# A nanobody against Micromonospora NrdH-redoxin

The target was NrdH-redoxin from Micromonospora, possibly a single domain of it. Its binding site combined a helical face, neighbouring strands and flanking loops. All structures and binding effects described here were predicted by computer, and none was measured experimentally.

Target sequence: MITKLFTFGYGQTCPFTGRKLDDHYATITAATEAECTALMVNLFGAGWAFPYDTPEAAGVDRFGLTEHLRLTVGPAADASREAP

Starting nanobody: QVQLQESGGGLVQPGGSLRLSCTASESSTRIYLMGWYRQISGKERELVARILLEVGLADYSDSVKGRFTITRDNTKNTVYLQMNSLKRGDTAVYYCNANRLSGGSVDNIWGQGTQVTVSS

A model of the two together, with the target as the first chain:
Amino acid sequence: MITKLFTFGYGQTCPFTGRKLDDHYATITAATEAECTALMVNLFGAGWAFPYDTPEAAGVDRFGLTEHLRLTVGPAADASREAP
Amino acid sequence: QVQLQESGGGLVQPGGSLRLSCTASESSTRIYLMGWYRQISGKERELVARILLEVGLADYSDSVKGRFTITRDNTKNTVYLQMNSLKRGDTAVYYCNANRLSGGSVDNIWGQGTQVTVSS
């Protein structure tokens, strides 16, 4: 499982809450970095700014960022199920 | 393989209410977003409402805000769309949708569609 932090660009608004995301980040945990990015692109399109590996790299404490959203998509457990 | 089972459509008078439900055939942590799109005759399929299953946050099209409510019951792998104050312009085929992570991409899973008709 890989965890990535995604900051948002200036003037971005969350489609779910209507909140301005200028001082916010999202934390996404999935099987791979590519999956974390795919989830962000699906939810926010081009509305995020940069991905980071750690809160320190994202500058969470340095810039006083607030976590807007934390999502976890589990491993591919459904891949073990038989097709009909 | 995940299938979506829809129910709850039908014929209703303007101002009436309907409740749609959509159940995923299996529990999966790979599905993170479910909702409804609709296809009004002669138009492209458009978002109606969607909900993030883990956190319960919902996104609505402007045309349905305040009239429709999407909710989820994760214990039943089911989402519901409560449609109130229905208008003739809401007449459409309503399709349940689920987004599933699959490697570096997102799979869209669609139901077969449920007709909703708002008619005098």

Residues are numbered sequentially along each chain, without an antibody numbering scheme. The nanobody reached the site with its binding loops, CDR1, CDR2 and CDR3. Each candidate was made from, and compared with, the best design so far, called the baseline.

## The helical face and the target's Phe16

Mutating serine 102 to glycine and serine 105 to arginine probably made no difference to predicted binding. Before and after, these CDR3 positions only grazed the target's Glu35 and Ala38, respectively. The baseline stood.

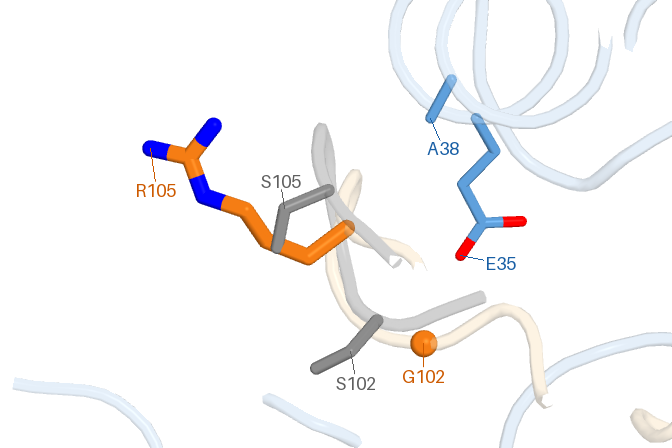
Serine 102 to glycine and serine 105 to arginine near target Glu35 and Ala38, with old side chains gray, new ones orange and target residues blue. These views use one predicted model apiece and draw its polar contacts as dashes; the text counts only contacts that most of the models share.

With serine 27 to glycine and leucine 33 to tyrosine, both in CDR1, the complex was predicted to form much less readily. Position 27 had no lasting contact either way, while Tyr33 traded the target's Phe16 for Leu43. That trade or a looser backbone at Gly27 may have hurt. Both mutations were dropped.

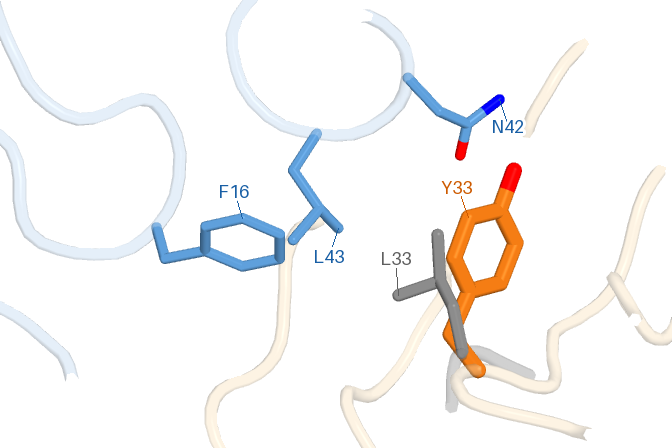
Leucine 33 to tyrosine, with target Phe16, Asn42 and Leu43.

For leucine 33 to tryptophan alone, predicted affinity was similar to the baseline's. The larger ring kept the target's Phe16, reached Leu43 and hydrogen-bonded to Asn42. However, the binder's Tyr32 lost Leu43 and its Arg50 lost Phe16, perhaps cancelling the gain. The baseline was retained.

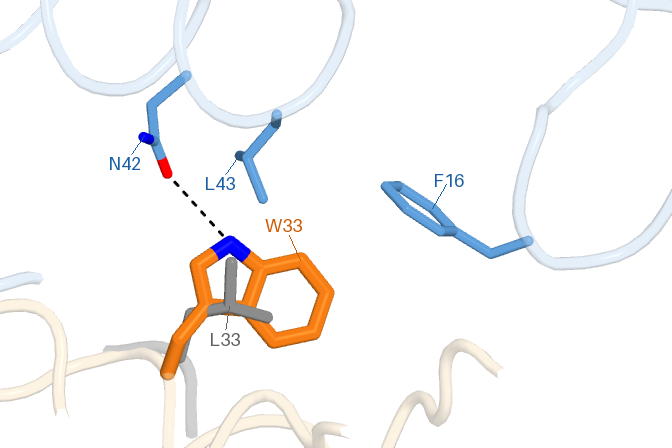
Leucine 33 to tryptophan, with target Phe16, Asn42 and Leu43.

## Where the helix meets the strands

Mutating tyrosine 32 to phenylalanine in CDR1 and glutamate 54 to glutamine in CDR2 probably improved predicted binding. Without the hydroxyl, Phe32 packed against the target's Asn42 instead of hydrogen-bonding to it, keeping Leu39 and Leu43 but losing Val73. Gln54 preserved glutamate's contacts with the target's Leu71 and Thr72 backbone. Less polar chemistry may have suited this largely oily surface, and the pair became the baseline.

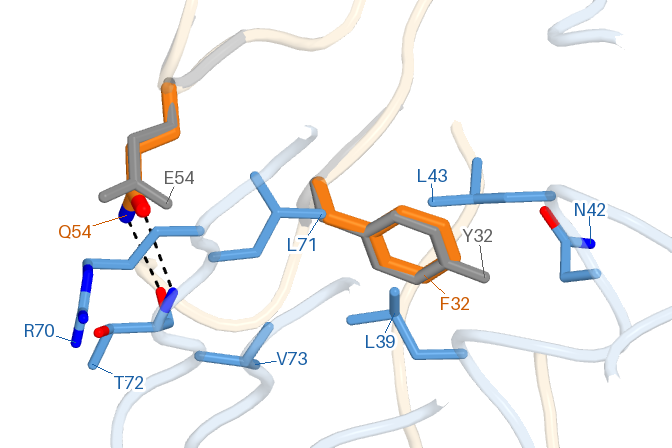
Tyrosine 32 to phenylalanine and glutamate 54 to glutamine, with target Leu39, Asn42, Leu43, Leu71, Thr72 and Val73.

With arginine 30 to asparagine in CDR1 and glutamine 54 to threonine, the complex was expected to form about as readily. The shorter side chains gave up a salt bridge to the target's Glu35 and hydrogen bonds to its Gly74 and Thr72 backbones. A new backbone hydrogen bond from the binder's Gly104 to Glu35, plus extra packing elsewhere, may have compensated. Neither mutation was kept.

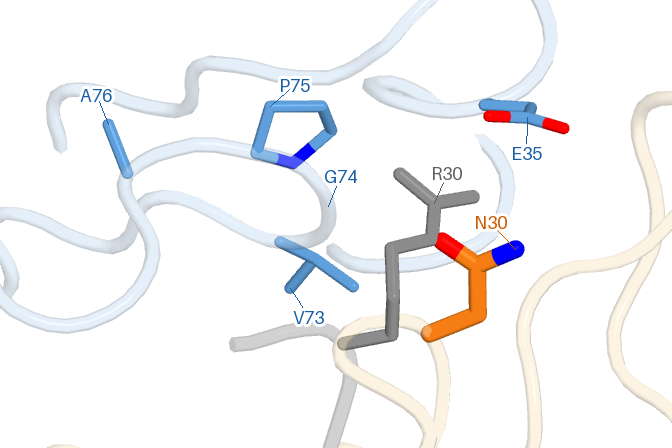
Arginine 30 to asparagine, with target Glu35, Val73, Gly74, Pro75 and Ala76.

When leucine 33 to tryptophan was tried on this baseline, predicted affinity was higher. Trp33 again spanned the target's Phe16 and Leu43 and hydrogen-bonded to Asn42, while the binder's Thr29 gained a backbone hydrogen bond to the target's Gly74. Tryptophan may have fitted better now that position 32 no longer bonded to Asn42. It joined the baseline, a reminder that a mutation's value can depend on its neighbours.

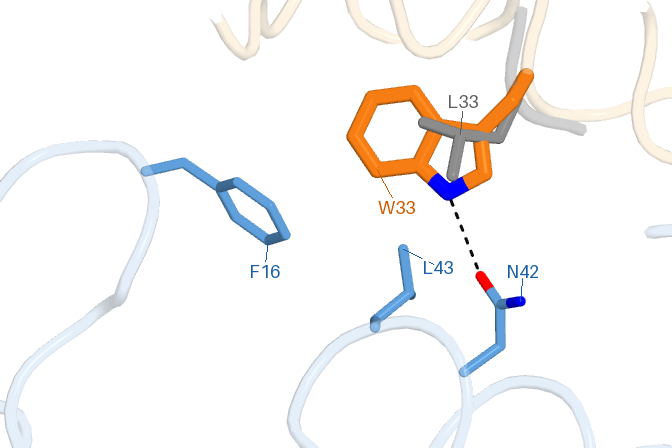
Leucine 33 to tryptophan, with target Phe16, Asn42 and Leu43.

## Around the target's Glu35 and Leu39

Mutating arginine 30 to lysine and leucine 101 to tyrosine probably impaired predicted binding severely. Leu101, in CDR3, had rested against the target's Glu35, Leu39 and Val73, but the candidate could not be docked reliably. Since Arg30 had been replaced before without penalty, the bulky tyrosine was the likelier, though unproven, cause. The pair was discarded.

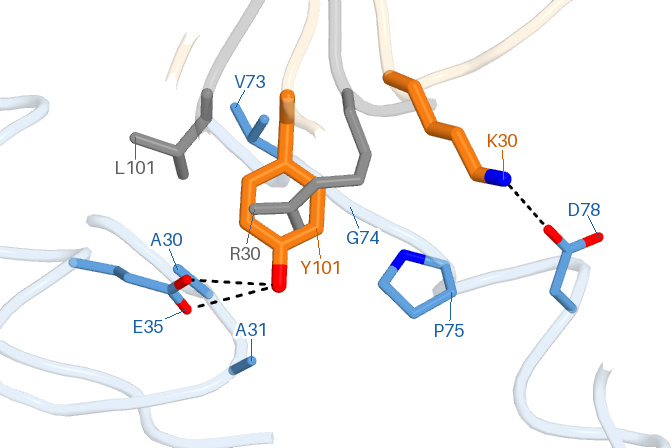
Arginine 30 to lysine and leucine 101 to tyrosine, with target Glu35, Val73, Gly74 and Pro75.

With phenylalanine 32 to aspartate and leucine 101 to alanine, the complex was predicted to form far less readily, and no convincing arrangement emerged. Both original side chains had covered the target's Leu39. A charge and a small methyl group presumably served that hydrophobic patch poorly. The baseline stood.

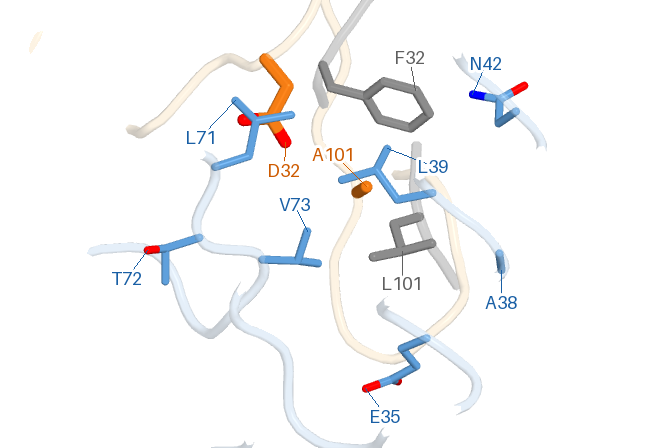
Phenylalanine 32 to aspartate and leucine 101 to alanine, with target Glu35, Leu39, Asn42 and Val73.

For phenylalanine 32 to arginine with aspartate 59 to phenylalanine, predicted affinity was much lower. The nanobody docked differently: Arg32 made no lasting contact, and position 59, in CDR2, moved from the target's Phe16 to Leu39 and Val73. That patch seemingly attracted an aromatic ring even from another loop. Neither mutation was retained.

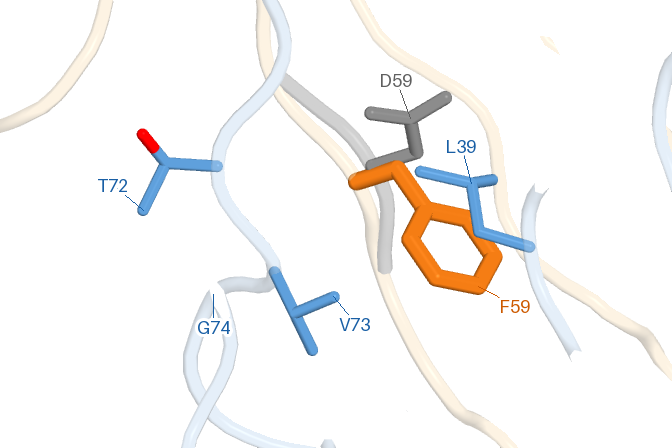
Aspartate 59 to phenylalanine, with target Leu39, Thr72, Val73 and Gly74 and the old binder laid onto the new pose.

## The target's Gly74 loop and Leu43

Mutating threonine 29 to isoleucine in CDR1 and leucine 52 to glycine in CDR2 probably impaired predicted binding greatly. Thr29 had bonded backbone to backbone with the target's Gly74, and Leu52 had leaned on its Leu43. The candidate's placement was too uncertain to interpret, and it was dropped.

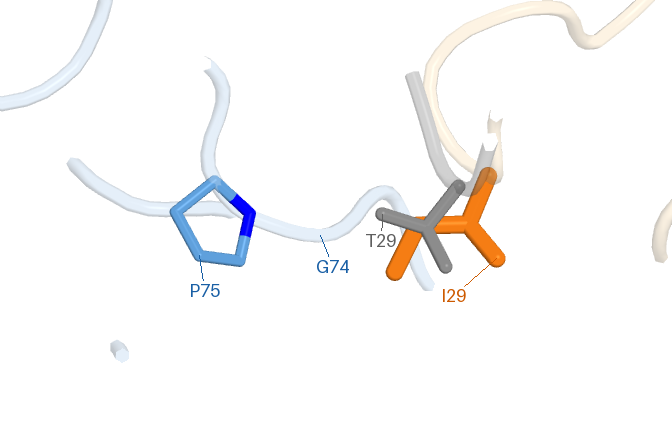
Threonine 29 to isoleucine, with target Gly74 and Pro75.

With leucine 52 to glycine and serine 102 to isoleucine, the complex was again expected to form far less readily, and docking remained uncertain. Ser102 had only skimmed the target's Glu35. Glycine 52, which left no side chain against the target's Leu43, was the common suspect, though never tested alone. The baseline stayed.

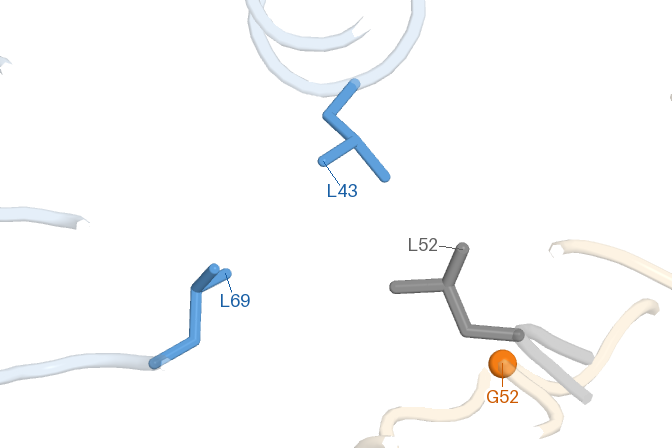
Leucine 52 to glycine, with target Leu43 and Leu69.

## Along the helix

For serine 102 to valine with glycine 104 to threonine, both in CDR3, predicted affinity was similar. Val102 made no lasting contact, while Thr104 turned a light touch on the target's Ala34 into packing. The binder's Gly103 lost its backbone hydrogen bond to the target's Glu35, possibly offsetting that. Neither was adopted.

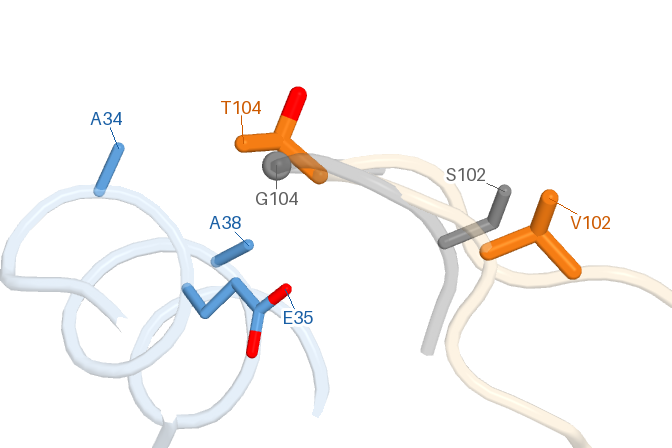
Serine 102 to valine and glycine 104 to threonine, with target Ala34, Glu35 and Ala38.

Mutating phenylalanine 32 to tyrosine probably impaired predicted binding sharply. The ring still lay on the target's Leu39 and Asn42 and regained its hydrogen bond to Asn42, while the binder's Leu101 lost Leu39. These modest shifts hardly explained so large a drop, though the hydroxyl may have been awkward beside the binder's Trp33. This single mutation isolated a preference for Phe32, which stayed.

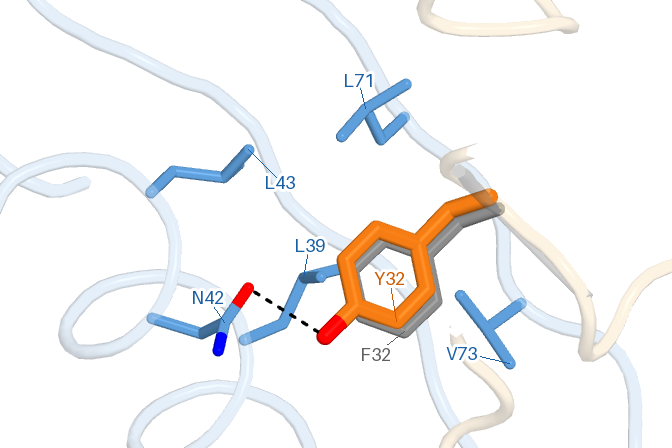
Phenylalanine 32 to tyrosine, with target Leu39, Asn42, Leu43, Leu71 and Val73.

## The strand edge

With glutamine 54 to histidine and glycine 103 to arginine, the complex was predicted to form less readily. His54 no longer held the target's Leu71 and Thr72, and Arg103, in CDR3, lacked glycine's backbone hydrogen bond to the target's Glu35. Either loss could have contributed, and both mutations were dropped.

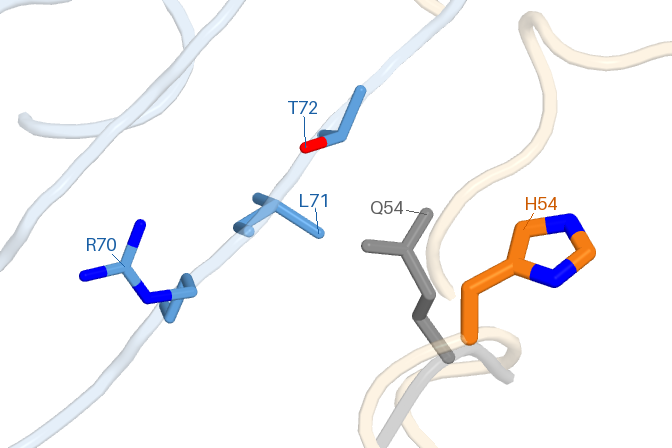
Glutamine 54 to histidine, with target Arg70, Leu71 and Thr72.

For glutamine 54 to methionine with aspartate 59 to threonine, predicted affinity was far lower. The original residues had touched the target's Leu71 and Thr72, and its Phe16, respectively. With no trustworthy model of the new complex, contacts could not explain the decline. The baseline stood.

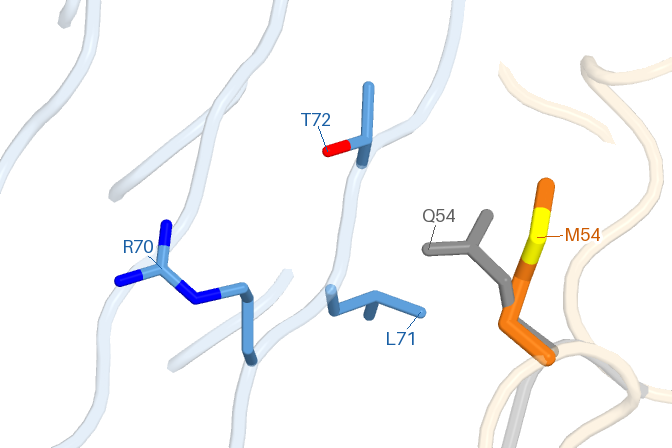
Glutamine 54 to methionine, with the variant laid onto the earlier design's pose beside target Arg70, Leu71 and Thr72.

## The rim of the site

Mutating valine 106 to tyrosine in CDR3 probably impaired predicted binding heavily. Valine had touched the target's Asn42, and tyrosine spread onto Ala38 and Leu39 too. The binder's Phe32 lost Asn42 and its Thr29 lost the backbone-to-backbone bond with the target's Gly74, suggesting that the extra bulk disturbed CDR1. Valine was kept.

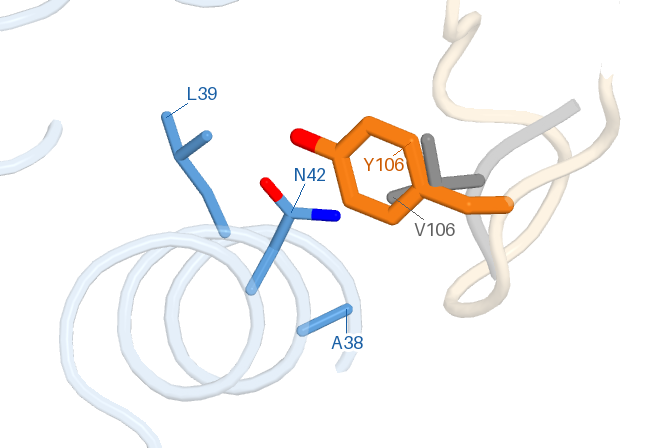
Valine 106 to tyrosine, with target Ala38, Leu39 and Asn42.

With threonine 29 to serine and valine 55 to isoleucine, the complex was expected to form more readily. The smaller Ser29 kept the backbone hydrogen bond to the target's Gly74 and also nestled against it. Ile55, in CDR2, stayed on the target's Leu69 with a slightly longer hydrophobic side chain. Either may have tightened the fit, and together they became the baseline.

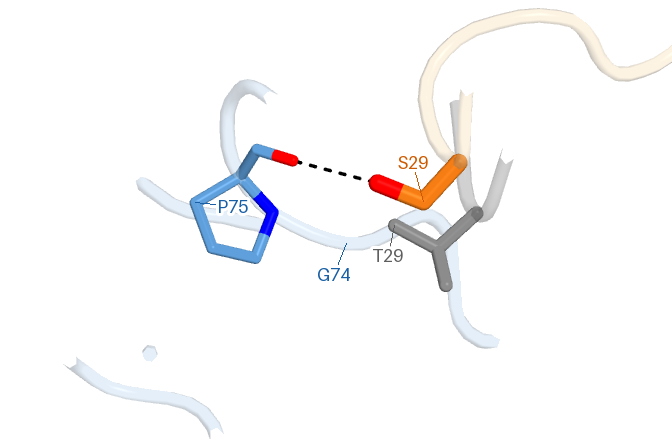
Threonine 29 to serine, with target Gly74 and Pro75.

For tryptophan 33 to histidine with leucine 57 to tryptophan, predicted affinity was much lower. His33 kept the target's Phe16 and Asn42 but lost Leu43. Trp57, in CDR2, extended from the target's Phe16 to Thr17, His68 and Leu69. Wider contact at the rim apparently did not offset lost central packing, although crowding by Trp57 was also possible. Both were dropped.

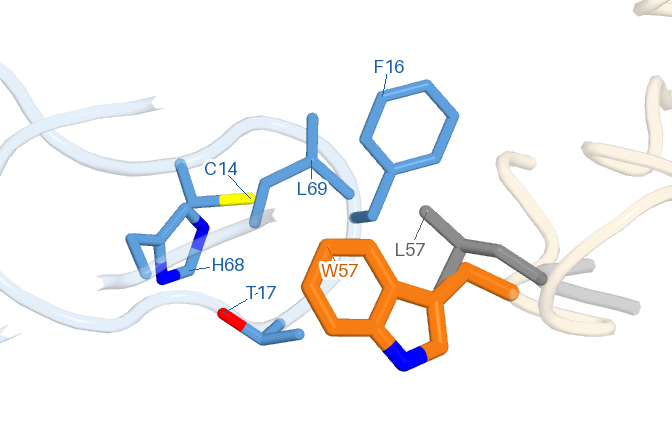
Leucine 57 to tryptophan, with target Phe16, Thr17, His68 and Leu69.

## The whole interface

The best design carried Ser29, Phe32, Trp33, Gln54 and Ile55. Its interface was modelled with confidence, and it was predicted to bind far better than the starting nanobody.

Final nanobody: QVQLQESGGGLVQPGGSLRLSCTASESSSRIFWMGWYRQISGKERELVARILLQIGLADYSDSVKGRFTITRDNTKNTVYLQMNSLKRGDTAVYYCNANRLSGGSVDNIWGQGTQVTVSS

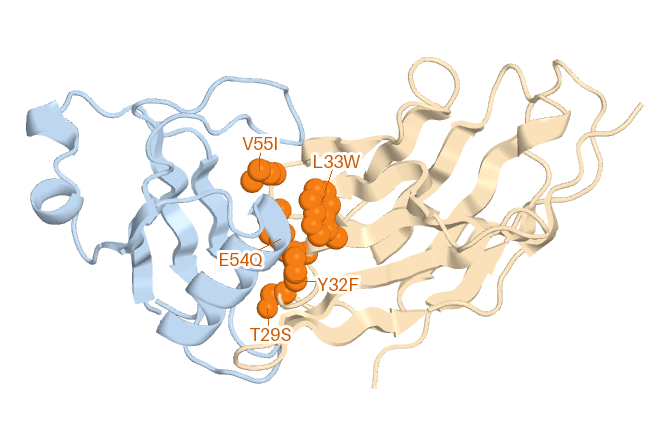
The final complex, with the target pale blue, the binder pale orange and side chains that differ from the start as orange spheres.

The predictions favored a well-fitted hydrophobic core. Phenylalanine at binder position 32 covered the target's Leu39, Asn42 and Val73, while tryptophan at 33 bridged its Phe16 and Leu43 and hydrogen-bonded to Asn42. Medium-sized aliphatic side chains surrounded them: Leu101 on the target's Leu39 and Val73, Leu52 on Leu43 and Leu71, Ile55 on Leu69, and Leu57 on Phe16.

At the edges, the favored design placed a small Ser29 against the target's Gly74, a neutral Gln54 on Leu71, Asp59 on Phe16, and the Gly103 backbone on Glu35. The binder's Arg30 formed a salt bridge with that glutamate but appeared replaceable, and positions 102, 104 and 105 tolerated some change.

The predictions argued most directly against tyrosine at 106, or at 32 beside Trp33. Paired mutations also cautioned against a charge at 32, glycine at 52, and a much larger or smaller residue at 101. Additional contacts alone did not reliably improve predicted binding.